# Designing a nanobody against sulfurtransferase TusA

Target, TusA from Rhodobacterales: MKDIVDARGLMCPLPVLKLGKVMRGVPVGTVVTLWADDPIAVIDIPHFCVEAGHRLVSQTDDGAHQIYVIERVTK

Starting nanobody, numbered sequentially rather than by an antibody scheme: QLQLVESGGGLVQAGGSLRLSCTASGSVYDMGWFRQGPGKEREFVASIEWSSGKASYVDSVKGRFTISRDNAKNTLYLQMNSLKSEDTAVYYCAAISGSNRRGGVHWGKGTRVTVSS

Here is the predicted structure of the unmutated complex.
């Protein structure tokens, strides 16, 4: 079960809020891919993952936007 | 304008340890470490919320790397233990500053870490 969350064009805090809504609605073990382009998201998303108990599998920037791979895990 | 100065990079054998430092010239909200390995995109490593000291890590470095800060010195640290060849990269310091975080993310010039087997 893989979900894609497109938060490009959104400014802080909206990418975190959008991701949080999706993560609350998916089962444990679900891997979600988030796209974002707000520079501040590069720090805000990792902090959200710690607060919400999600595993940050990877976070990269390919020059066009950021790509976050996040797994919902047991808290 | 915020200035970030990294240091501590170098050549180290696999299994070894290295400590990176980054000194910020002004007030910061958050800071973090990113890295770019050969032929790879820049990736997140770890970050810290400056006021609380709360840390976040990408999964691949948990248990091996520790991010910390010294408020009095306005300095960010990354203690890297149990280094592997895949940790070879240029490591970049990043910081959020400015009024209400609207100044965006500021980047250092990077410090090179090479892990030999």
């Amino acid at each position: 079960m893989k979900d894609i969350v497109d938060a490009r064009g959104l400014m802080c805090p909206l990418p975190v809020l959008k991701l949080g809504k999706v993560m609350r609605g998916v089962p444990v073990g679900t891997v979600v891919t988030l796209w974002a382009d707000d520079p501040i998201a590069v720090i805000d998303i990792p902090h959200f993952c710690v607060e919400a108990g999600h595993r940050l599998v990877s976070q990269t920037d390919d020059g066009a936007h950021q790509i976050y791979v996040i797994e919902r895990v047991t808290k | 304008q915020l200035q970030l100065v990294e240091s501590g990079g170098g050549l180290v054998q696999a299994g070894g340890s290295l400590r990176l430092s980054c000194t910020a010239s002004g007030s910061v909200y958050d800071m973090g470490w990113f890295r770019q390995g050969p032929g790879k995109e820049r990736e997140f490593v770890a970050s810290i919320e400056w006021s609380s000291g709360k840390a976040s890590y990408v999964d691949s470095v948990k248990g091996r790397f520790t991010i910390s800060r010294d408020n009095a010195k306005n300095t960010l640290y990354l203690q890297m233990n149990s280094l592997k060849s895949e940790d070879t990269a240029v490591y970049y310091c990043a910081a959020i500053s400015g009024s209400n975080r609207r100044g965006g993310v500021h980047w250092g010039k990077g410090t090179r870490v090479t892990v030999s087997s």

All structures and binding changes described here are computer predictions, not laboratory measurements.

## The hydrophobic patch and its acidic edge

Trial 1. What happens when the nanobody takes the mutations Ala55 to Gly and Ile96 to Val?

Result: The variant ranks lower, so the starting design remains the running best. Binder Ile96 rests against target Ile40 and Ile43, whereas the shorter valine reaches only Ile40. Position 55 just grazes target Val50 either way, so the lost packing is the likelier cause, though the mutations are not tested separately.

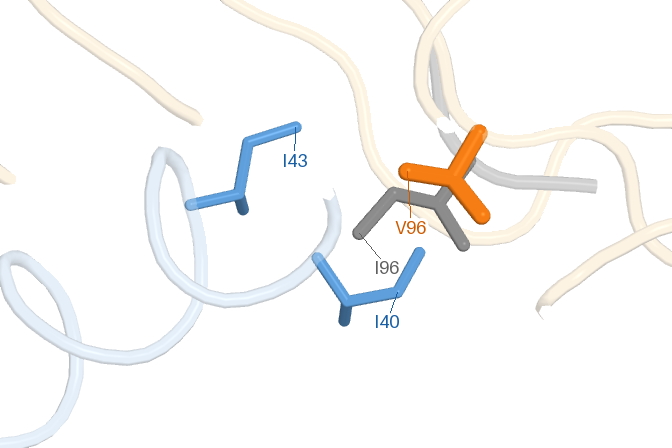
Ile96 to Val, with the old side chain in gray, the new one in orange, and target Ile40 and Ile43 in blue. Only one of the repeated predictions is pictured each time, with dashes for its possible hydrogen bonds; some don't hold up in repeat predictions, and the text doesn't count them.

Trial 2. How does Asp30 to Val fare?

Result: It is predicted to impair binding. Valine keeps the contact with target Ile43 and removes a negative charge near target Asp44. However, binder Arg101 loses both its salt bridge to Asp44 and its packing against target Ile40, suggesting that Asp30 helps position it.

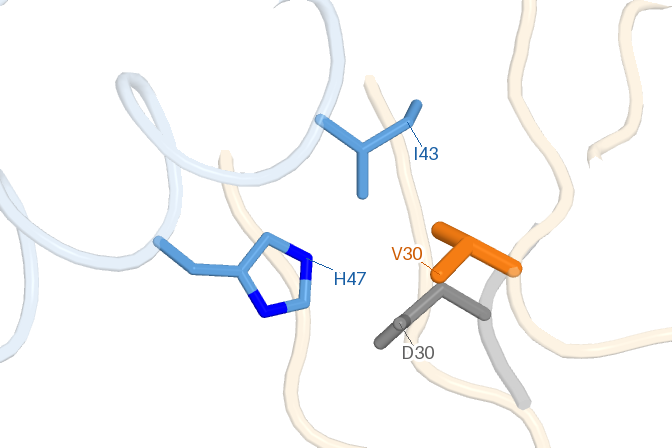
Asp30 to Val, beside target Ile43 and His47.

Trial 3. What do Ile96 to Leu and Arg101 to Leu do together?

Result: The design ranks far worse. Both original residues contact target Ile40, and the variant cannot be reliably placed on TusA. Leucine cannot replace arginine's salt bridge to target Asp44, but either mutation could be responsible.

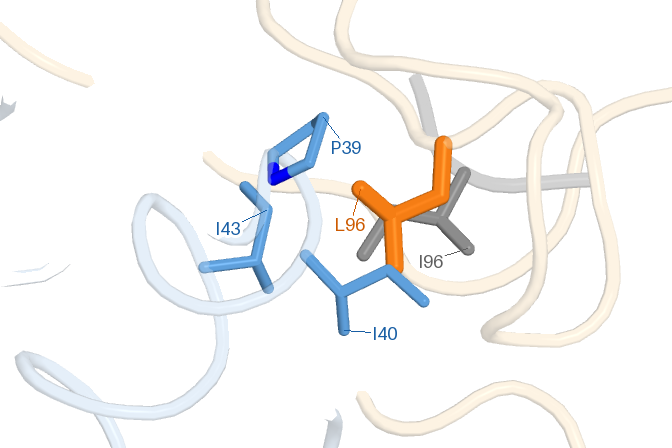
Ile96 to Leu, near target Pro39, Ile40 and Ile43.

## Along the target helix

Trial 4. What follows from Ser56 to Tyr with Ile96 to His?

Result: The pair is predicted to be very harmful, leaving no dependable binding arrangement. Binder Ser56 originally hydrogen-bonds to target His47 and the backbone of target Pro46. Tyrosine may be too large to do so, while histidine brings polarity to a hydrophobic patch.

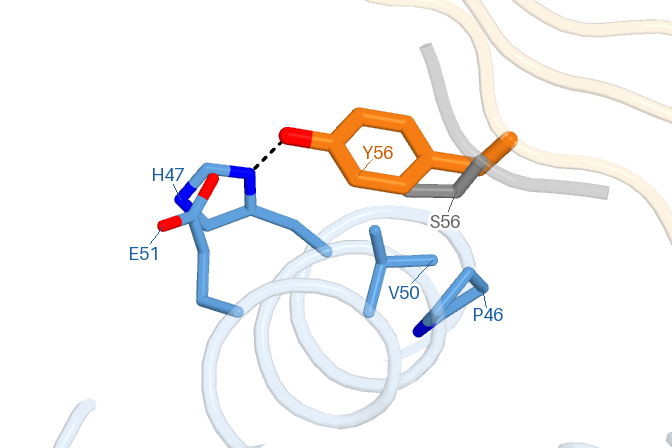
Ser56 to Tyr, with target Pro46, His47, Val50 and Glu51.

Trial 5. How do Ala55 to Met and Arg101 to Ile affect the design?

Result: It ranks far lower, and its position on the target becomes uncertain. Isoleucine lacks the charge that pairs with target Asp44, and methionine adds bulk where alanine skims target Val50. Either might contribute.

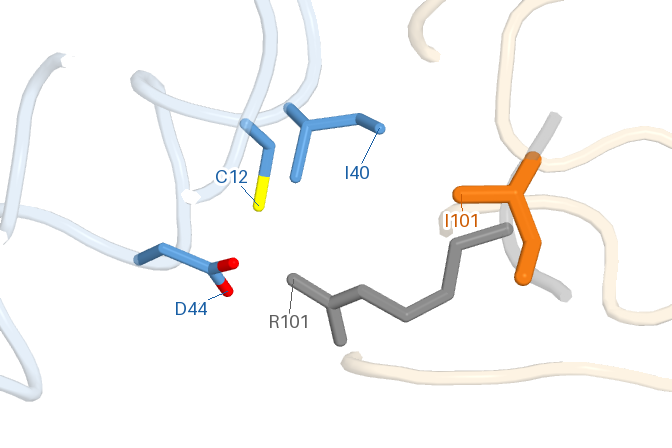
Arg101 to Ile, near target Cys12, Ile40 and Asp44.

Trial 6. What is the effect of Lys54 to Tyr?

Result: This mutation is predicted to impair binding severely. The lysine lies against target Glu51 and forms a salt bridge with it, while tyrosine yields no trustworthy complex. A rigid, bulky ring may fit poorly in place of a flexible chain.

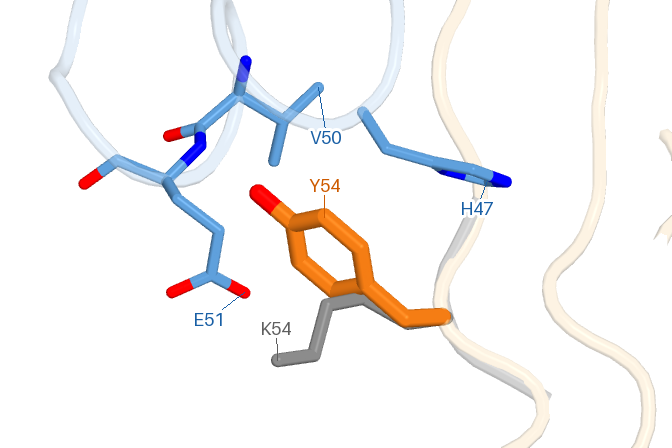
Lys54 to Tyr, overlaid on the earlier design's pose, with target His47, Val50 and Glu51.

Trial 7. Where does Ile96 to Tyr rank?

Result: It ranks far below the running best. Isoleucine's packing against target Ile40 and Ile43 gives way to an uncertain arrangement. One possible reason is the cost of burying tyrosine's hydroxyl against a nonpolar surface.

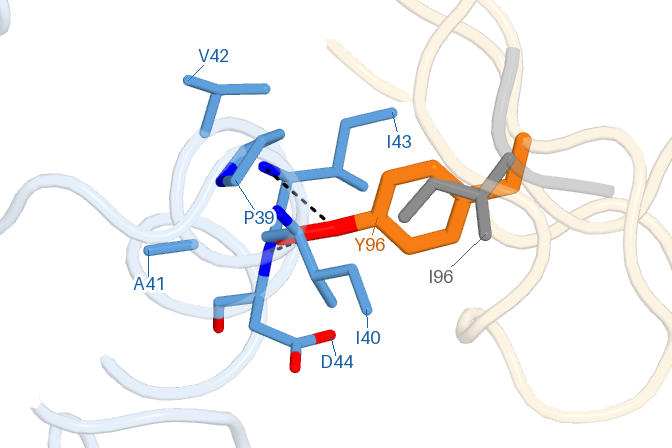
Ile96 to Tyr, alongside target residues Pro39 through Asp44.

Trial 8. What about Asp30 to His with Ser47 to Phe?

Result: Together they are predicted to be very harmful, and no reliable complex emerges. Binder Ser47 sits just within reach of target Ile43, Pro46 and His47, so phenylalanine may crowd the helix. Replacing Asp30, next to target Ile43, could add to the damage.

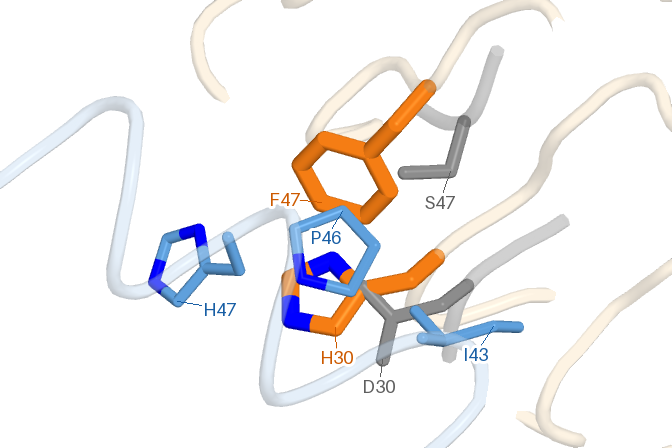
Ser47 to Phe and Asp30 to His, with target Ile43, Pro46 and His47.

Trial 9. How does Ile48 to Thr combine with Arg101 to Asn?

Result: The combination ranks far worse, with no clear placement on the target. Binder Ile48 only brushes target His47, whereas Arg101 bridges to target Asp44. The short, neutral asparagine is a plausible cause, though not an isolated one.

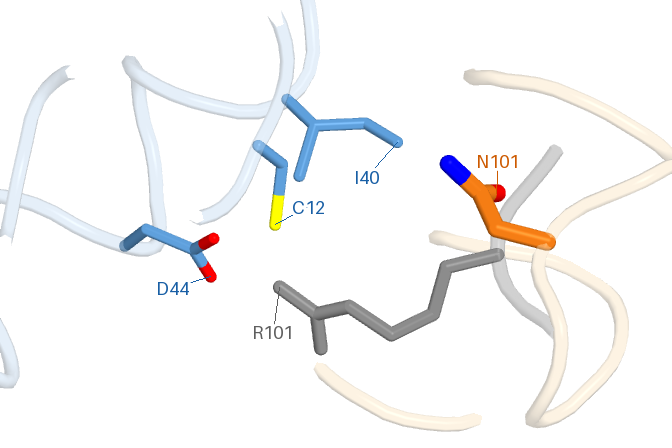
Arg101 to Asn, overlaid on the earlier design's pose, with target Cys12, Ile40 and Asp44.

Trial 10. What comes of Lys54 to Arg plus Arg101 to Val?

Result: They are predicted to impair binding greatly. Arginine at 54 retains the charge that pairs with target Glu51, but valine at 101 offers none to target Asp44. The modelled complex is too uncertain to show which contacts survive.

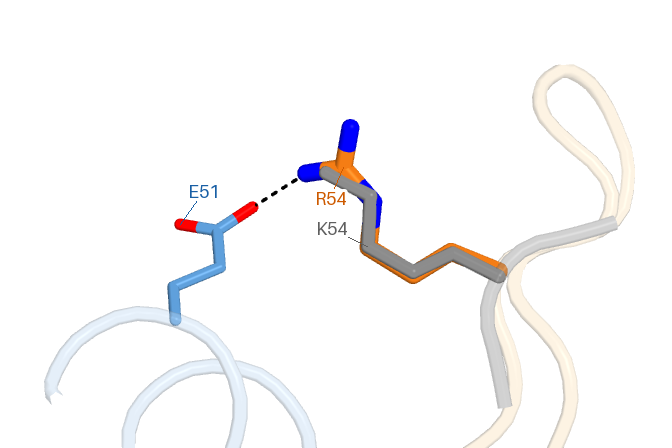
Lys54 to Arg, beside target Glu51.

Trial 11. What changes with Asp30 to Thr and Ser56 to Tyr?

Result: The design ranks lower. Threonine still touches target Ile43, while tyrosine leans on target His47 and gives up serine's hydrogen bonds. Binder Arg102 gains a salt bridge to target Asp38, but binder Arg101 loses its bridge to target Asp44, as it does with valine at 30.

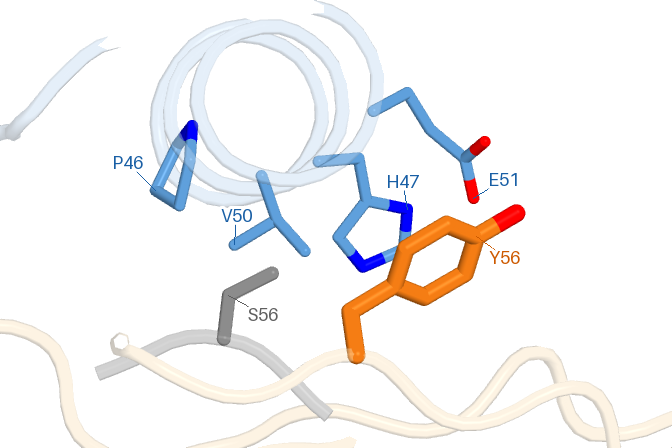
Ser56 to Tyr, near target Pro46, His47, Val50 and Glu51.

Trial 12. How do Ser56 to Gln and Val105 to Glu fare?

Result: This pair ranks far lower and has no convincing bound arrangement. Binder Val105 originally lies against target Pro39 and Ile40, where a charge is probably unwelcome. Glutamine may also be too long to reproduce serine's hydrogen bonds.

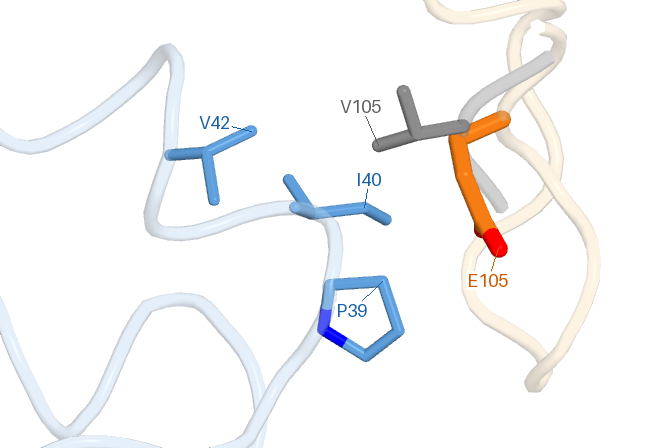
Val105 to Glu, overlaid on the earlier design's pose, with target Pro39, Ile40 and Val42.

Trial 13. What does Lys54 to Thr do?

Result: It is predicted to be harmful. Threonine loses the packing and salt bridge with target Glu51 and only grazes target His47. It seems too short to make useful replacement contacts.

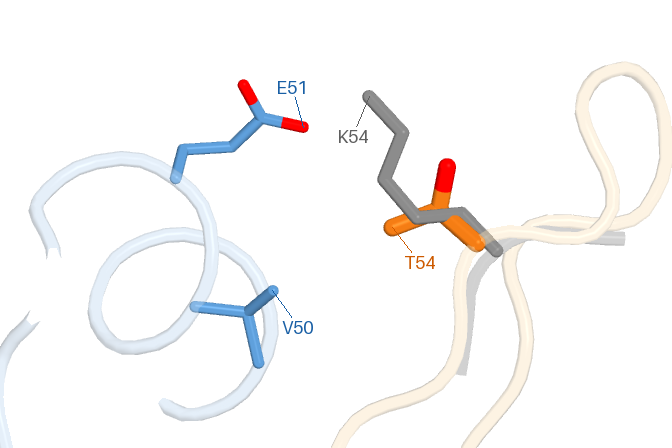
Lys54 to Thr, with target Val50 and Glu51.

Trial 14. What happens with Lys54 to Gln and Ile96 to Phe?

Result: The variant ranks higher and becomes the running best, carrying both mutations forward. Glutamine trades the salt bridge with target Glu51 for hydrogen bonds to the side chain and backbone of target His47, and packs against His47 and nearby Val50. Phenylalanine keeps target Ile40 and Ile43 covered and extends over Pro39 and Val42, a nonpolar surface that seems well suited to a broad ring.

Elsewhere, binder Glu49 now touches target His47, and binder Arg102 forms a salt bridge with target Asp38 while resting on Ile40. Neither mutation can be credited alone.

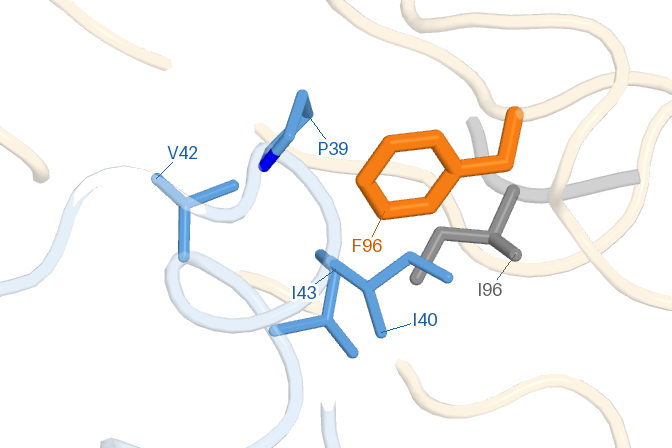
Ile96 to Phe, with target Pro39, Ile40, Val42 and Ile43.

## Around target His47 and Asp44

Trial 15. How does the design respond to Ser52 to Gly?

Result: It ranks far worse than the running best and can no longer be placed reliably. Serine's marginal contact with target His47 does not explain this. Glycine may make the binder's loop too flexible.

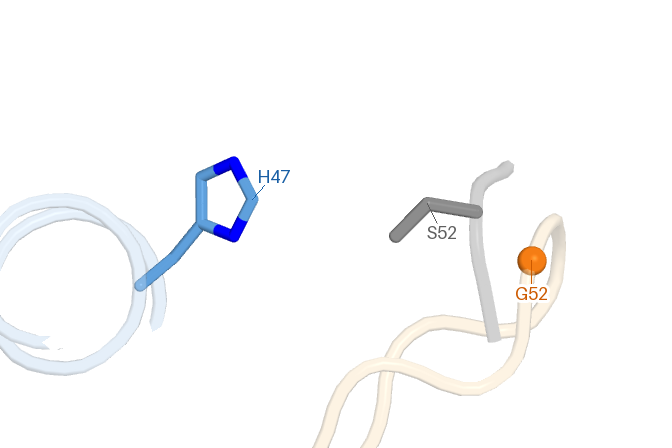
Ser52 to Gly, beside target His47.

Trial 16. What is the effect of Glu49 to Arg?

Result: It is predicted to improve binding and joins the running best. Glutamate puts a negative charge near target Asp44, whereas arginine forms a salt bridge with it and still lies against target His47. Turning repulsion into attraction probably explains the gain.

Binder Ser47 also gains a hydrogen bond to His47, and binder Ser56 packs against the same residue. A backbone hydrogen bond from the starting design, between binder Arg42 and target Asp61, reappears.

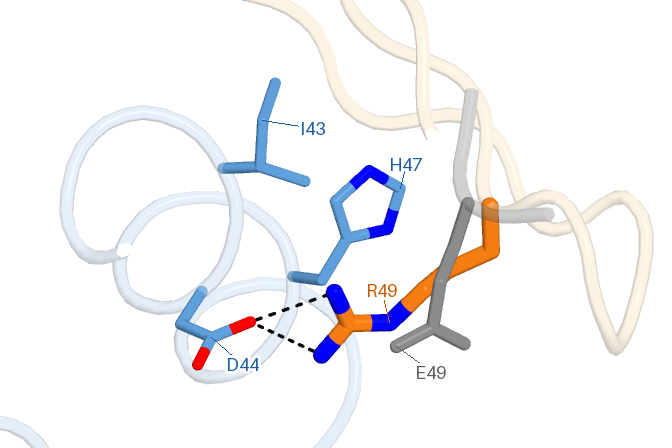
Glu49 to Arg, with target Ile43, Asp44 and His47.

Trial 17. Where does Arg101 to Phe rank?

Result: It ranks far lower. Phenylalanine preserves the packing against target Ile40 but loses the salt bridge to target Asp44. This single mutation suggests that the charge matters, consistent with every paired trial that replaces Arg101.

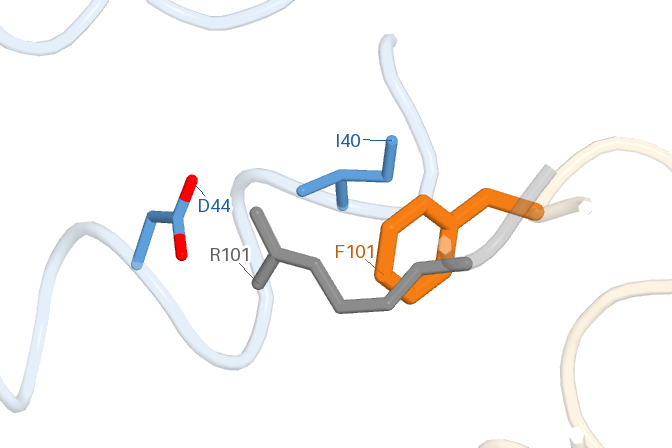
Arg101 to Phe, near target Ile40 and Asp44.

Trial 18. What does Ser47 to Lys do?

Result: It is predicted to be very harmful. The binder's serine hydrogen-bonds to target His47, and with lysine no credible complex forms. As with phenylalanine here, there may be too little room for a large side chain.

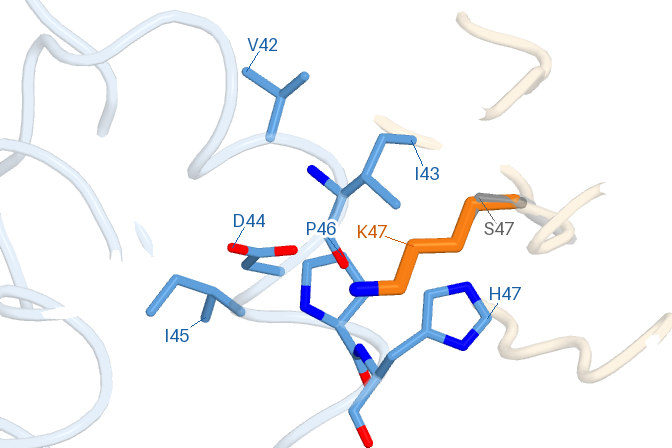
Ser47 to Lys, overlaid on the earlier design's pose, with target residues Val42 through His47.

## Around target Asp38 and Ile40

Trial 19. What follows from Phe96 to Asp with Arg102 to Thr?

Result: The variant ranks far worse, and neither mutation is kept. Aspartate makes only glancing contact with target Ile40 and Ile43, while threonine loses arginine's hold on target Asp38 and Ile40. Binder Gln54 also stops packing against target His47, although binder Val105 gains contact with target Pro39. Lost nonpolar packing and the lost salt bridge may both contribute.

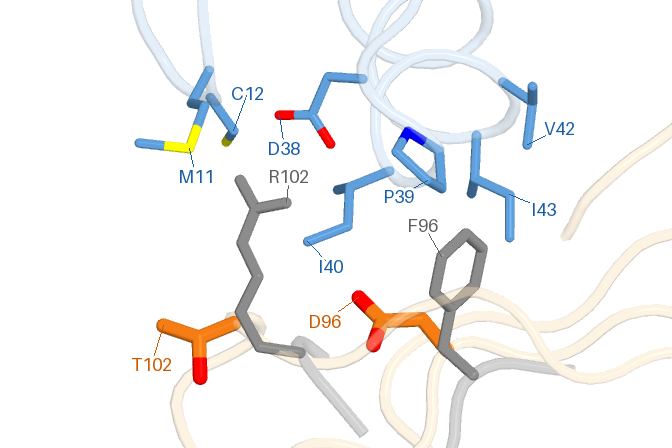
Phe96 to Asp and Arg102 to Thr, with target Asp38, Pro39, Ile40, Val42 and Ile43.

## The whole interface

The best design carries Glu49 to Arg, Lys54 to Gln and Ile96 to Phe. It ranks far higher than the start, and its interface is predicted with confidence.

Final nanobody: QLQLVESGGGLVQAGGSLRLSCTASGSVYDMGWFRQGPGKEREFVASIRWSSGQASYVDSVKGRFTISRDNAKNTLYLQMNSLKSEDTAVYYCAAFSGSNRRGGVHWGKGTRVTVSS

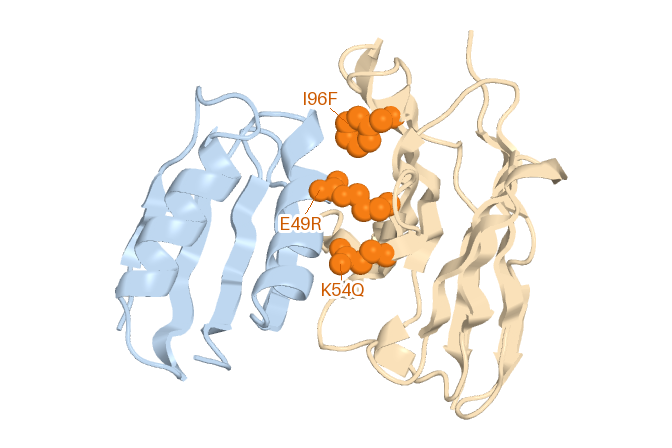
The final complex, with the target in pale blue, the binder in pale orange and the mutated side chains as orange spheres.

The predictions favor a binder that covers TusA's hydrophobic patch and meets the neighboring acids with positive charges. Binder Phe96 spreads across target Pro39, Ile40, Val42 and Ile43. Binder Arg49 and Arg101 pair with target Asp44, and binder Arg102 with target Asp38. Around target His47, the favored binder residues are neutral and polar: small serines at 47 and 56 and, in combination with Phe96, a longer glutamine at 54.

Other contacts persist but go untested. Binder Phe34 lies against target Val42, and binder Glu41, Arg42, Phe44 and Asp59 engage the target strand from Arg55 to Asp61, partly through backbone hydrogen bonds.

The predictions disfavor removing the charge at binder position 101, placing smaller or polar side chains at 96, adding bulk at 47 or 56, and using tyrosine or threonine at 54, although some of this evidence comes from paired mutations. They also favor keeping binder Asp30 and Ser52, which seem to matter more than their direct contacts suggest.